# Reshaping a nanobody against a Deinococcus DinB-like protein

We begin with a nanobody of 117 residues, modelled with its CDR3 loop lying against the helices and loops of a DinB-like domain-containing protein from Deinococcus.

The target: MNSVTRPQSGDYPPFYARYVNLAPEDDVVGAMLAQAPITRAAILSFAERPDFRYAPDKWSVKGVMGHMADTERVFGFRALWFARADPSPLPGFEQDGWMAASDFEAQPLEALLAGFEAARTSNLHLLRQLAPEAWERRGQASGHDFTVRAYAHLLLGHERAHLQILAERYT

The starting nanobody, numbered sequentially rather than by an antibody scheme: QVQLVESGGGLVQPGGSLRLSCAASRSNIKDHPTGWYRQAPGKERESVASHLLGGRIKYADSVKGRFTISRDNAKNTVYLQMNSLKPEDTAVYYCTTMATGSIEPSWGQGTQVTVSS

Co-folded model of the target and the binder:
């Protein structure tokens, strides 16, 4: 059993609290495992309208799914970096520029979902292998200080934030 | 995709006041955490004041009682009222927000505040 503790207020910048609060479970790895079928069902509920946007300047369902996959990779890499105690700071991620450079709209929705699931599987393998002390290690990304534990909860919380947006706005 | 434009910086004497404004476009700031950071030469960017979700407001200890953050949702604008300014408040001040679903805050270009006699 790694830690049973949630991230504390000093473990992430205050702006990220919205995501940490969406992942309140002490056993975040178990919560990610339980989340997987929920996310899959939610995304596949858009199978008949994958190009839908609730407003012209908003991302399509495919865009949201592709962004979730990109974020899974970025947050997972940050967690790995900090868990390995690398002292080098990591750069930021400009999501609108990445969206503009993406080919998400050309992909089937299920292929984008599979990309997210593959990235999640990789991250779960990493997290389950970490020694307890690795969860407490810290690093810098985009000028902010985080623990590995915080990023584990951010993986789940960011996923849930987008599912909420999909449920509430993509009606 | 939010755009943030800061204004209101300048040169001011110690003990003086300035009001910074941050006009946002392409997104409504009322639904997102917003705030002000500053960066002095050779130093790391630091949080000054934050207007968080649920109405919670936080200040850095160094500015408590002197600075006030506020929002005008109709104008989509965030303000920082800075009173009793000290030379150590000299920095570039940045407006920031974090839209729902974003993995990084968005930042403005910054506005220079210089406190010198």
């Amino acid at each position: 059993m790694n830690s049973v503790t949630r991230p504390q207020s000093g473990d992430y910048p205050p702006f990220y609290a919205r995501y940490v609060n969406l992942a309140p479970e002490d056993d975040v790895v178990g919560a990610m495992l339980a989340q997987a079928p929920i996310t899959r069902a939610a995304i596949l509920s858009f199978a008949e309208r994958p190009d839908f946007r609730y407003a012209p300047d908003k991302w399509s369902v495919k865009g949201v799914m592709g962004h979730m996959a990109d974020t899974e990779r970025v947050f997972g890499f940050r967690a790995l970096w900090f868990a390995r105690a690398d002292p080098s700071p990591l750069p930021g991620f400009e999501q609108d520029g990445w969206m503009a450079a993406s080919d998400f709209e050309a992909q089937p929705l299920e292929a984008l979902l599979a990309g997210f699931e593959a990235a999640r599987t990789s991250n779960l393998h990493l997290l389950r292998q970490l020694a307890p002390e690795a969860w407490e290690r810290r690093g810098q990304a985009s000028g902010h200080d985080f623990t590995v534990r915080a990023y584990a909860h951010l993986l789940l919380g960011h996923e849930r934030a987008h599912l909420q947006i999909l449920a509430e706005r993509y009606t | 995709q939010v755009q943030l434009v800061e204004s209101g910086g300048g040169l001011v004497q110690p003990g003086g006041s300035l009001r910074l404004s941050c006009a946002a476009s392409r997104s409504n700031i009322k639904d997102h955490p917003t705030g002000w950071y500053r960066q002095a030469p050779g130093k790391e960017r630091e949080s000054v004041a934050s207007h968080l979700l649920g109405g919670r407001i936080k200040y850095a200890d160094s500015v408590k009682g002197r600075f006030t953050i506020s929002r005008d949702n109709a104008k989509n604008t965030v303000y920082l009222q800075m009173n009793s300014l000290k030379p150590e408040d000299t920095a570039v001040y940045y407006c920031t927000t974090m839209a729902t679903g974003s993995i990084e805050p968005s930042w403005g270009q910054g506005t220079q505040v210089t406190v010198s006699s």

All the structures and binding effects here come from computer prediction, with no laboratory measurement behind them.

The binder's P33 in CDR1, L52 in CDR2, and T96, M98 and P105 in CDR3 gather around the target's helical F15. The middle of CDR3 makes backbone hydrogen bonds and sets I103 among the target's aromatic rings. At each step we compare a variant with the parent, the best design so far. Substitutions are always in the binder.

## Step 1: G101D and I103V

The backbone of G101 hydrogen-bonds to target Y19, H67, H158 and H162. I103 packs against target T71, F75, F93 and H158, its backbone bonding to Y16 and Q95.

The predicted effect on binding is an improvement, and this becomes the parent. D101 trades the glycine's bonds for a backbone bond to target Q95. V103 keeps the aromatic neighbours and adds packing on target H67 and Q95. The shorter side chain may let the loop reseat, though either substitution could be responsible.

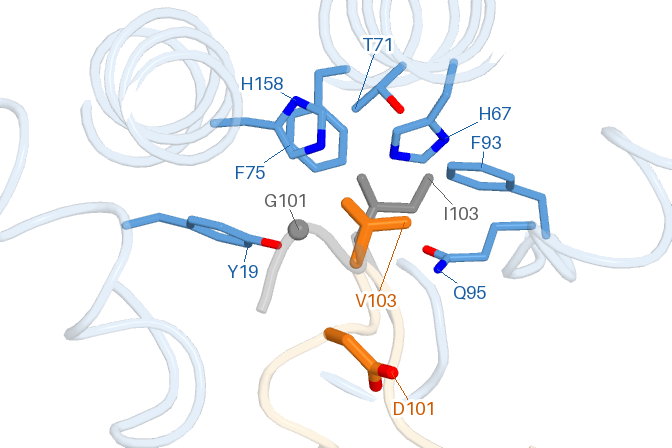
I103V and G101D near target Y19, F75, F93 and Q95, with old side chains gray, new ones orange and target residues blue. These views use one predicted model apiece and draw its polar contacts as dashes; the text follows the consensus of the predictions, so the two can differ.

## Step 2: P33T, M98A and A99S

P33 rests on target F15, M98 on F15 and Y16, and the backbone of A99 bonds to target R18.

Predicted binding is far worse than the parent's, with no dependable pose to inspect. Trimming methionine to alanine plausibly uncovers the aromatic pair.

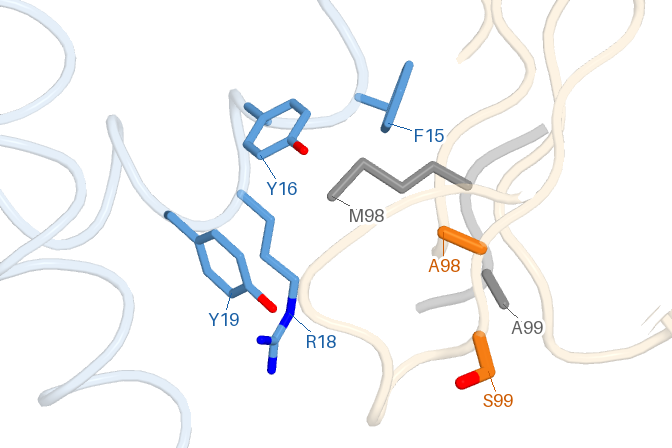
M98A and A99S beside target F15, Y16, R18 and Y19.

## Step 3: L52F, M98F and E104L

L52 covers target P14 and F15, next to M98. E104 forms a salt bridge with target R78 and hydrogen bonds to S142 and the F93 backbone.

These substitutions should make binding much weaker, and the model cannot place the binder reliably. Rigid rings may crowd target F15, while leucine cannot make the glutamate's polar contacts.

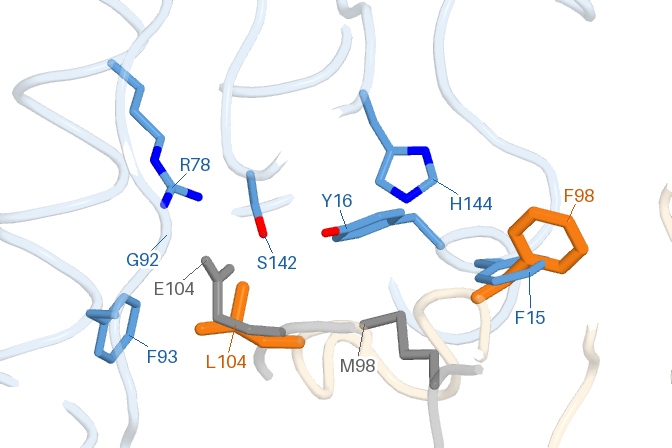
E104L and M98F overlaid on the parent's pose, near target F15, Y16, R78 and F93.

## Step 4: G35P, L52S and E104R

G35 grazes target F15, L52 packs on P14 and F15, and E104 pairs with target R78.

In short, the prediction is much worse, and the pose is uncertain. Arginine could repel target R78, serine gives up hydrophobic surface, and proline may distort the binder's strand.

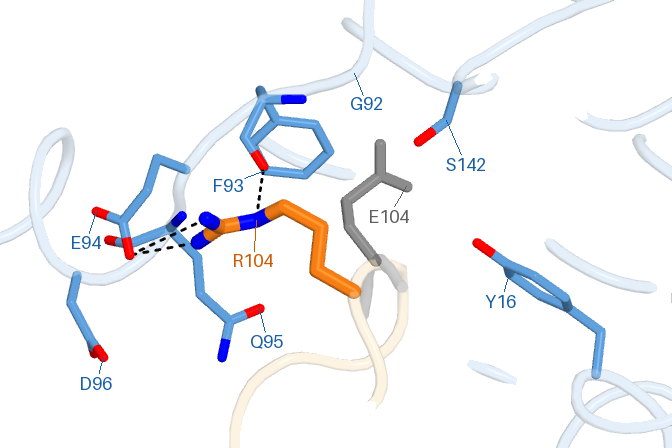
E104R near target Y16, F93, E94 and S142.

## Step 5: P33M

Here just one residue changes, the CDR1 proline lying against target F15.

The predicted outcome is a gain of affinity, so we carry M33 forward. It also packs on F15, while the binder's P105 regains that ring and V103 recovers its backbone bond to target Y16. Flexible methionine probably moulds to the ring and helps CDR3 settle.

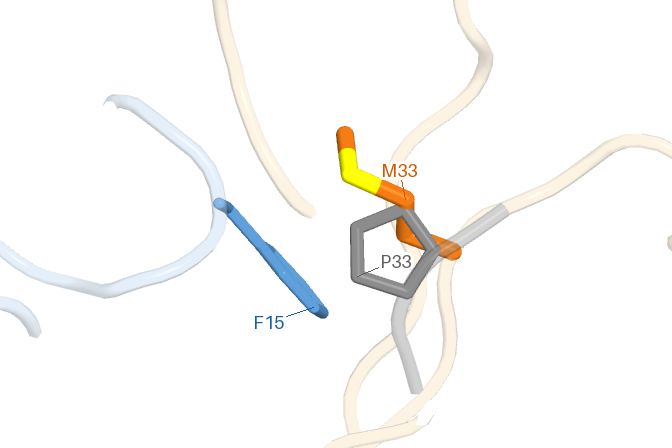
P33M beside target F15.

## Step 6: M98Y and E104I

M98 lies on target F15 and Y16, and E104 contacts target R78, F93 and S142.

The variant is predicted to bind far less strongly than the parent, and finds no convincing pose. As in step 3, an aromatic at 98 accompanies a hydrophobe at 104, so we cannot separate their effects.

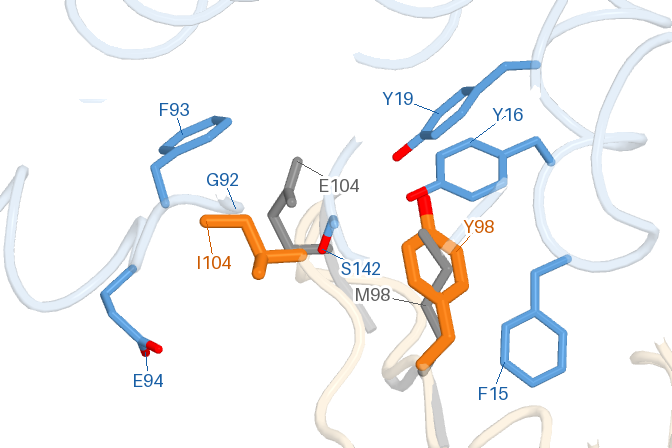
E104I and M98Y overlaid on the parent's pose, near target F15, Y16, F93 and S142.

## Step 7: A99K, T100R and S102G

In this parent, A99 and T100 have no lasting contacts, and the backbone of S102 bonds to target Y19.

The modelled effect on binding is an improvement, and we keep all three. K99 forms a salt bridge with target D96, R100 only brushes R18 and Y19, and G102 retains the backbone bond. The binder's D101 now pairs with target R18, bonds to Y19 and packs on I165. Charge pairing and glycine's freedom could both contribute.

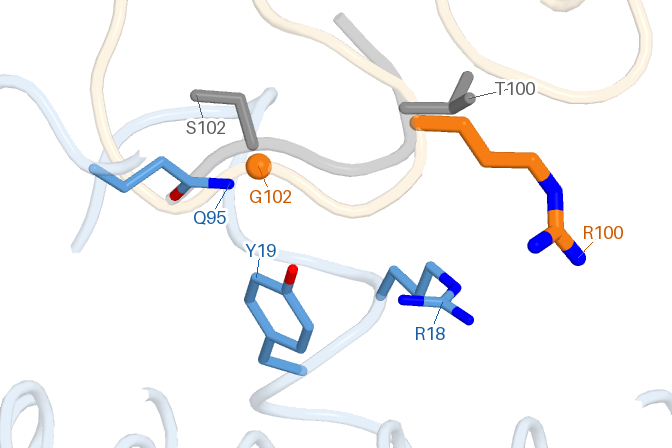
S102G and T100R near target R18, Y19 and Q95.

## Step 8: T97S, R100K and D101L

T97 skims target F15, R100 skims R18 and Y19, and D101 holds its salt bridge to R18.

Binding is predicted to fall well below the parent's. S97 still skims F15 and K100 makes a backbone bond to target R18. L101 packs on target H162 and I165 but loses the charge pair. That may matter, although the framework's W107 also leaves target G143.

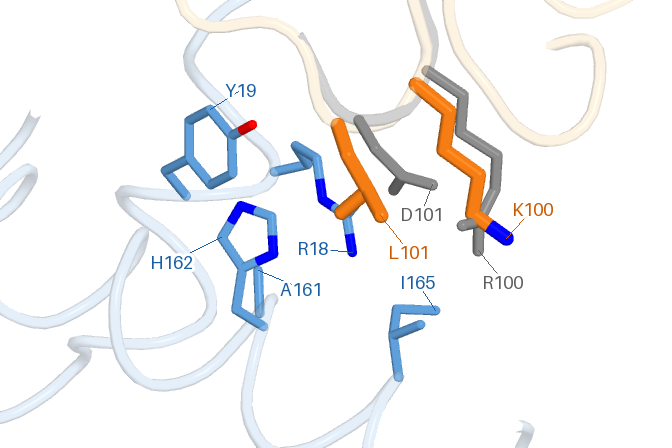
D101L and R100K near target R18, Y19, H162 and I165.

## Step 9: T96W, R100D and E104L

The binder's T96 packs on target F15, R100 lightly touches R18 and Y19, and E104 pairs with R78.

Together these should weaken binding greatly, and no trustworthy pose emerges. Tryptophan may be too large beside F15, and leucine again removes the polar group at 104.

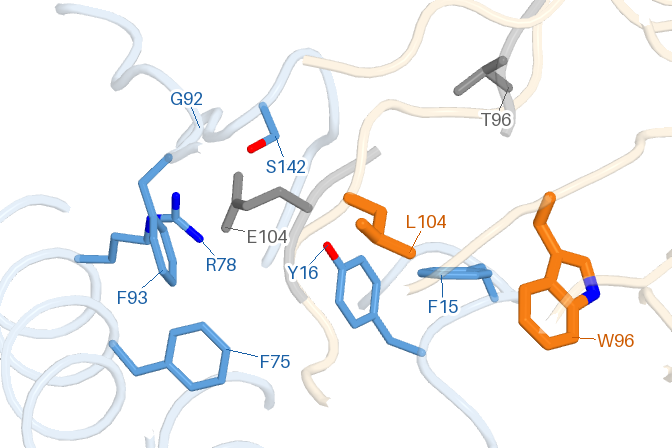
E104L and T96W near target F15, Y16, R78 and F93.

## Step 10: S50R and T97S

Both positions are marginal contacts, S50 with target P14 and T97 with F15.

The computed verdict is far worse, without a settled pose. A long, charged arginine may not fit beside P14, but T97S also appeared in step 8 and could share the blame.

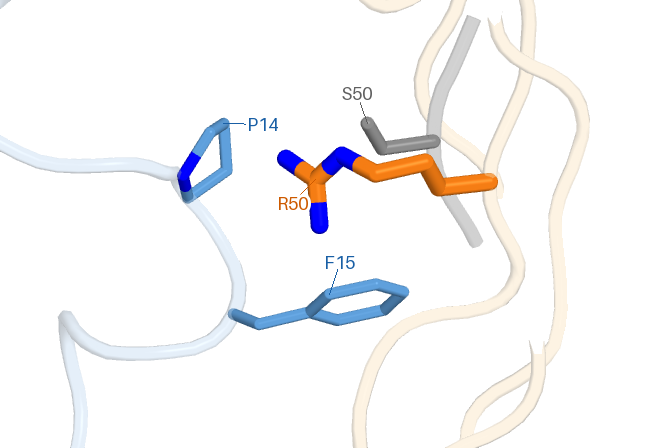
S50R beside target P14 and F15.

## Step 11: D101N and E104W

These acidic residues each pair with a target arginine, D101 with R18 and E104 with R78.

We get a large predicted loss of affinity and an unreliable pose. Both charges disappear, and tryptophan may be too bulky against the target loop carrying G92 and F93.

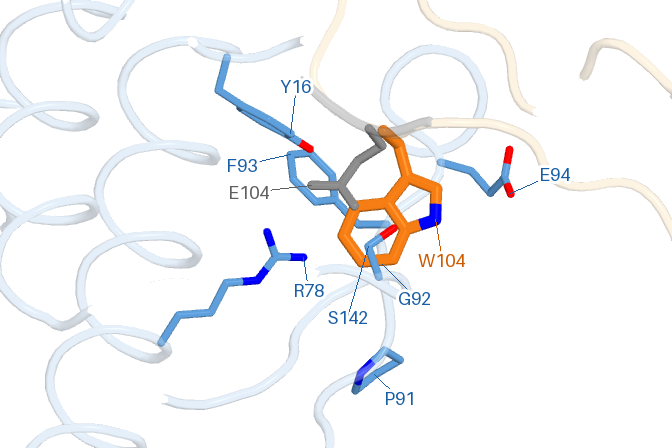
E104W overlaid on the parent's pose, near target R78, G92, F93 and S142.

## Step 12: L53G, K58V and E104S

In CDR2, L53 packs on target R18 and K58 grazes S9 and P14. E104 bridges to target R78, packs on G92 and F93, and bonds to S142.

This variant is expected to bind more strongly, and becomes the parent. G53 and V58 make no persistent contacts, and S104 hydrogen-bonds to the target's F93 backbone. The salt bridges to target R78 and R18 both vanish, so neither is indispensable. Perhaps 104 mainly needs a modest polar side chain, but the contacts do not explain the gain.

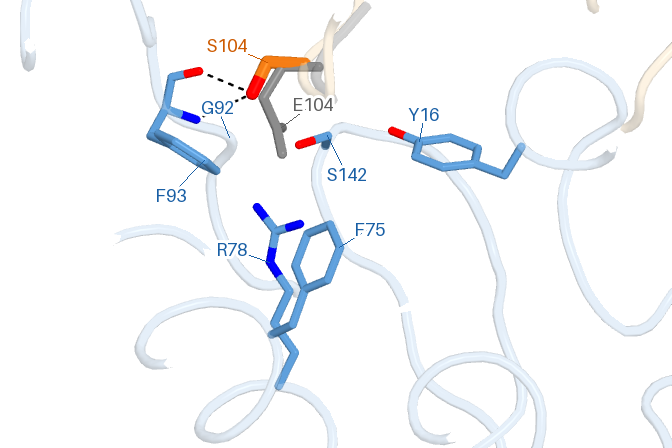
E104S near target F75, R78, F93 and S142.

## Step 13: R56V, K99H and V103M

R56 brushes target N21, K99 pairs with D96, and V103 nestles among target Y19, F75, F93 and H158.

The predicted effect on binding is a large reduction. V56 and H99 hold no regular contacts. M103 keeps the packing and reaches target T71, but loses the backbone bond to Q95. Losing that bond or the lysine's salt bridge may be the cost.

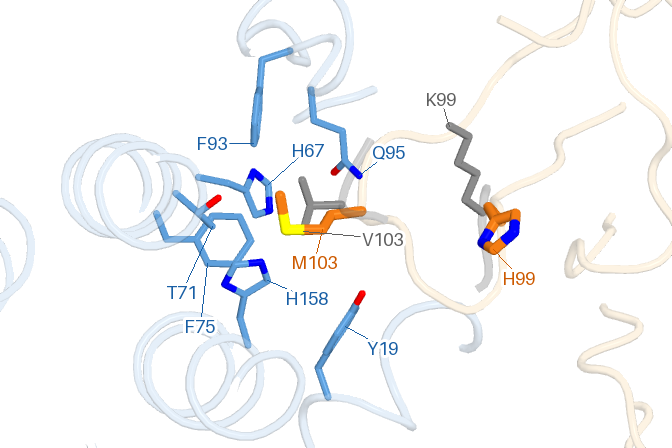
V103M and K99H, with target Y19, F75, F93, Q95 and H158 drawn.

## Step 14: T96H, R100E and G102A

The binder's T96 touches target F15, R100 sits near the like-charged R18, and G102 bonds to Y19 through its backbone.

Modelled binding is much worse than the parent's. H96 and A102 keep those contacts, and E100 makes a backbone bond to R18, but D101 loses its bond to target Y19. A shifted loop may outweigh any relief of charge repulsion.

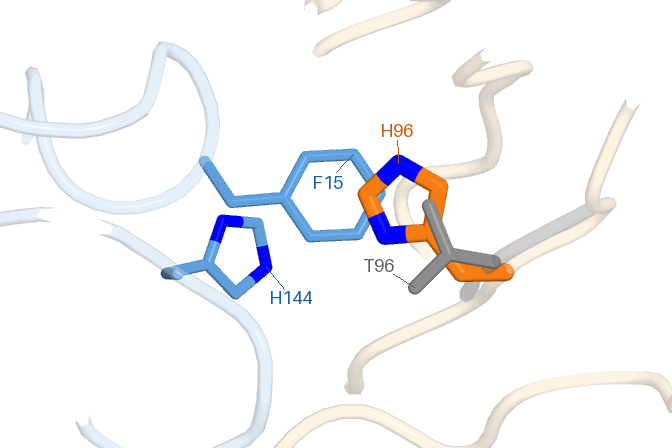
T96H beside target F15 and H144.

## Step 15: G35A, T97N and P105K

G35 and T97 sit at the fringe of target F15, while P105 packs on target S142 and H144.

This set should make binding far weaker, and the model settles on no pose. Losing proline may loosen CDR3, though the other substitutions could contribute.

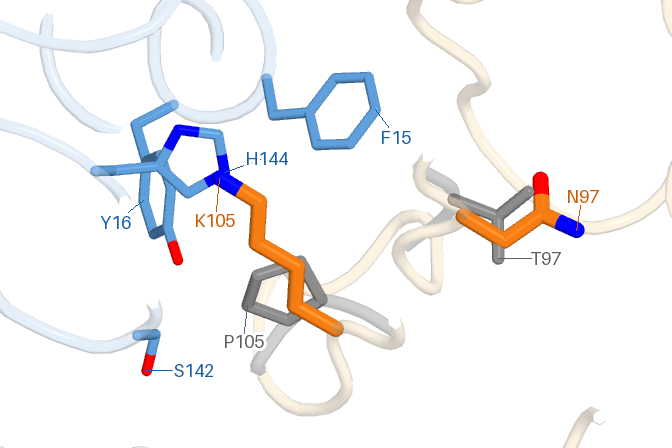
P105K and T97N overlaid on the parent's pose, near target F15, Y16, S142 and H144.

## Step 16: L52W, M98W and G102T

L52 and M98 flank target F15, and G102 bonds to target Y19.

The forecast is much worse, with the placement left in doubt. Two tryptophans probably overcrowd F15, and threonine may restrict the loop.

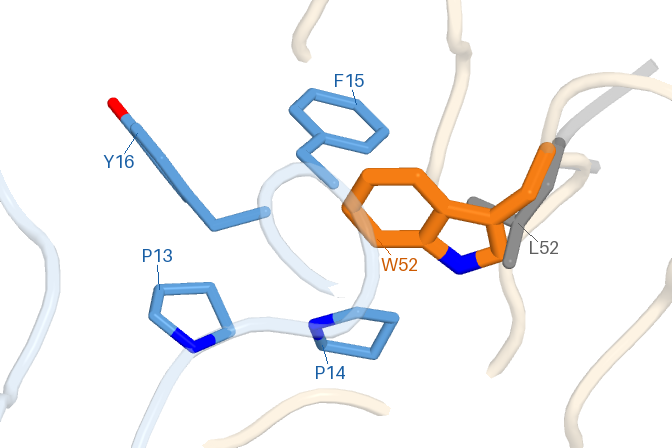
L52W overlaid on the parent's pose, near target P13, P14, F15 and Y16.

## Step 17: T97F and P105N

T97 just reaches target F15, and P105 lies against S142 and H144.

The predicted outcome is a steep loss of affinity. F97 still only grazes F15. N105 packs on target F15 and H144 and hydrogen-bonds to the latter, yet leaves S142, and D101 loses target Y19. Again the loop seems to shift.

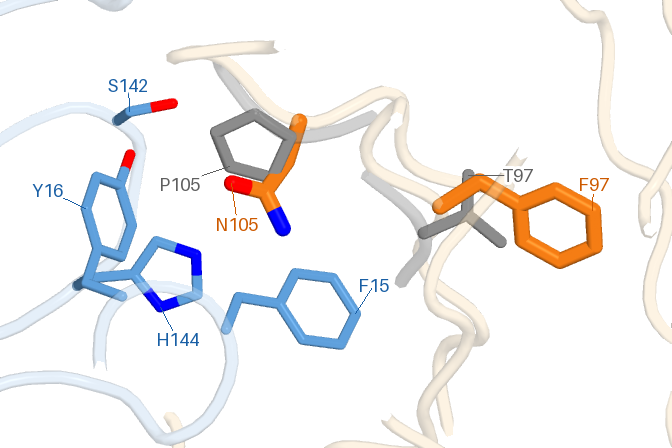
P105N and T97F near target F15, Y16, S142 and H144.

## Step 18: P105L

Now the proline against target S142 and H144 changes alone.

The variant is predicted to bind much less strongly than the parent. L105 packs on target F15, Y16 and H144 but leaves S142. With lysine and asparagine also faring poorly here, I infer that proline's ring shapes the loop in a way extra packing cannot replace.

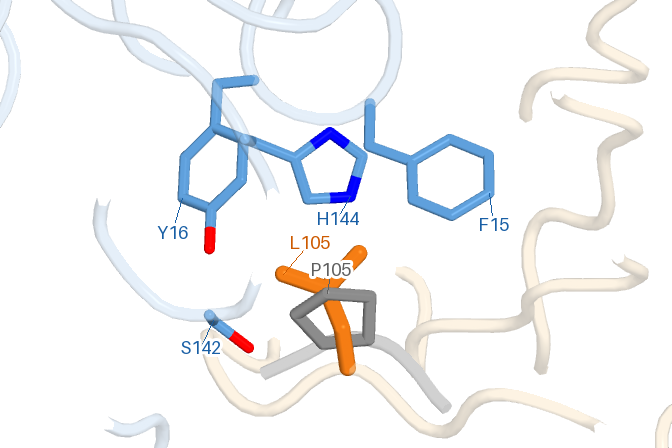
P105L near target F15, Y16, S142 and H144.

## What this target wants

The best design comes from step 12 and carries P33M, L53G, K58V, A99K, T100R, G101D, S102G, I103V and E104S. Its modelled interface is confident, and its predicted binding is far better than at the start.

Its sequence: QVQLVESGGGLVQPGGSLRLSCAASRSNIKDHMTGWYRQAPGKERESVASHLGGGRIVYADSVKGRFTISRDNAKNTVYLQMNSLKPEDTAVYYCTTMKRDGVSPSWGQGTQVTVSS

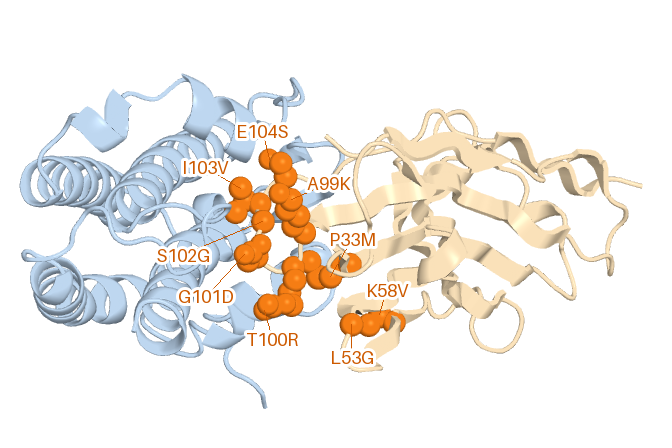
The whole final complex, with the target pale blue, the binder pale orange and side chains that differ from the start as orange spheres.

The predictions favor surrounding target P14, F15 and Y16 with moderate, nonaromatic side chains: the binder's M33, L52, T96 and M98. They favor a compact hydrophobe at 103 among target Y19, F75, F93 and H158, with backbone bonds from D101 and G102 to Y19. Lysine at 99 complements target D96, a small polar residue at 104 suits the F93 backbone, and P105 meets target S142 and H144 alongside the framework's W107.

They disfavor large rings at 52, 96 and 98, hydrophobic or positive residues at 104, and replacing P105. Only P33M and P105L are tested alone, so the other preferences remain inferences from combined substitutions.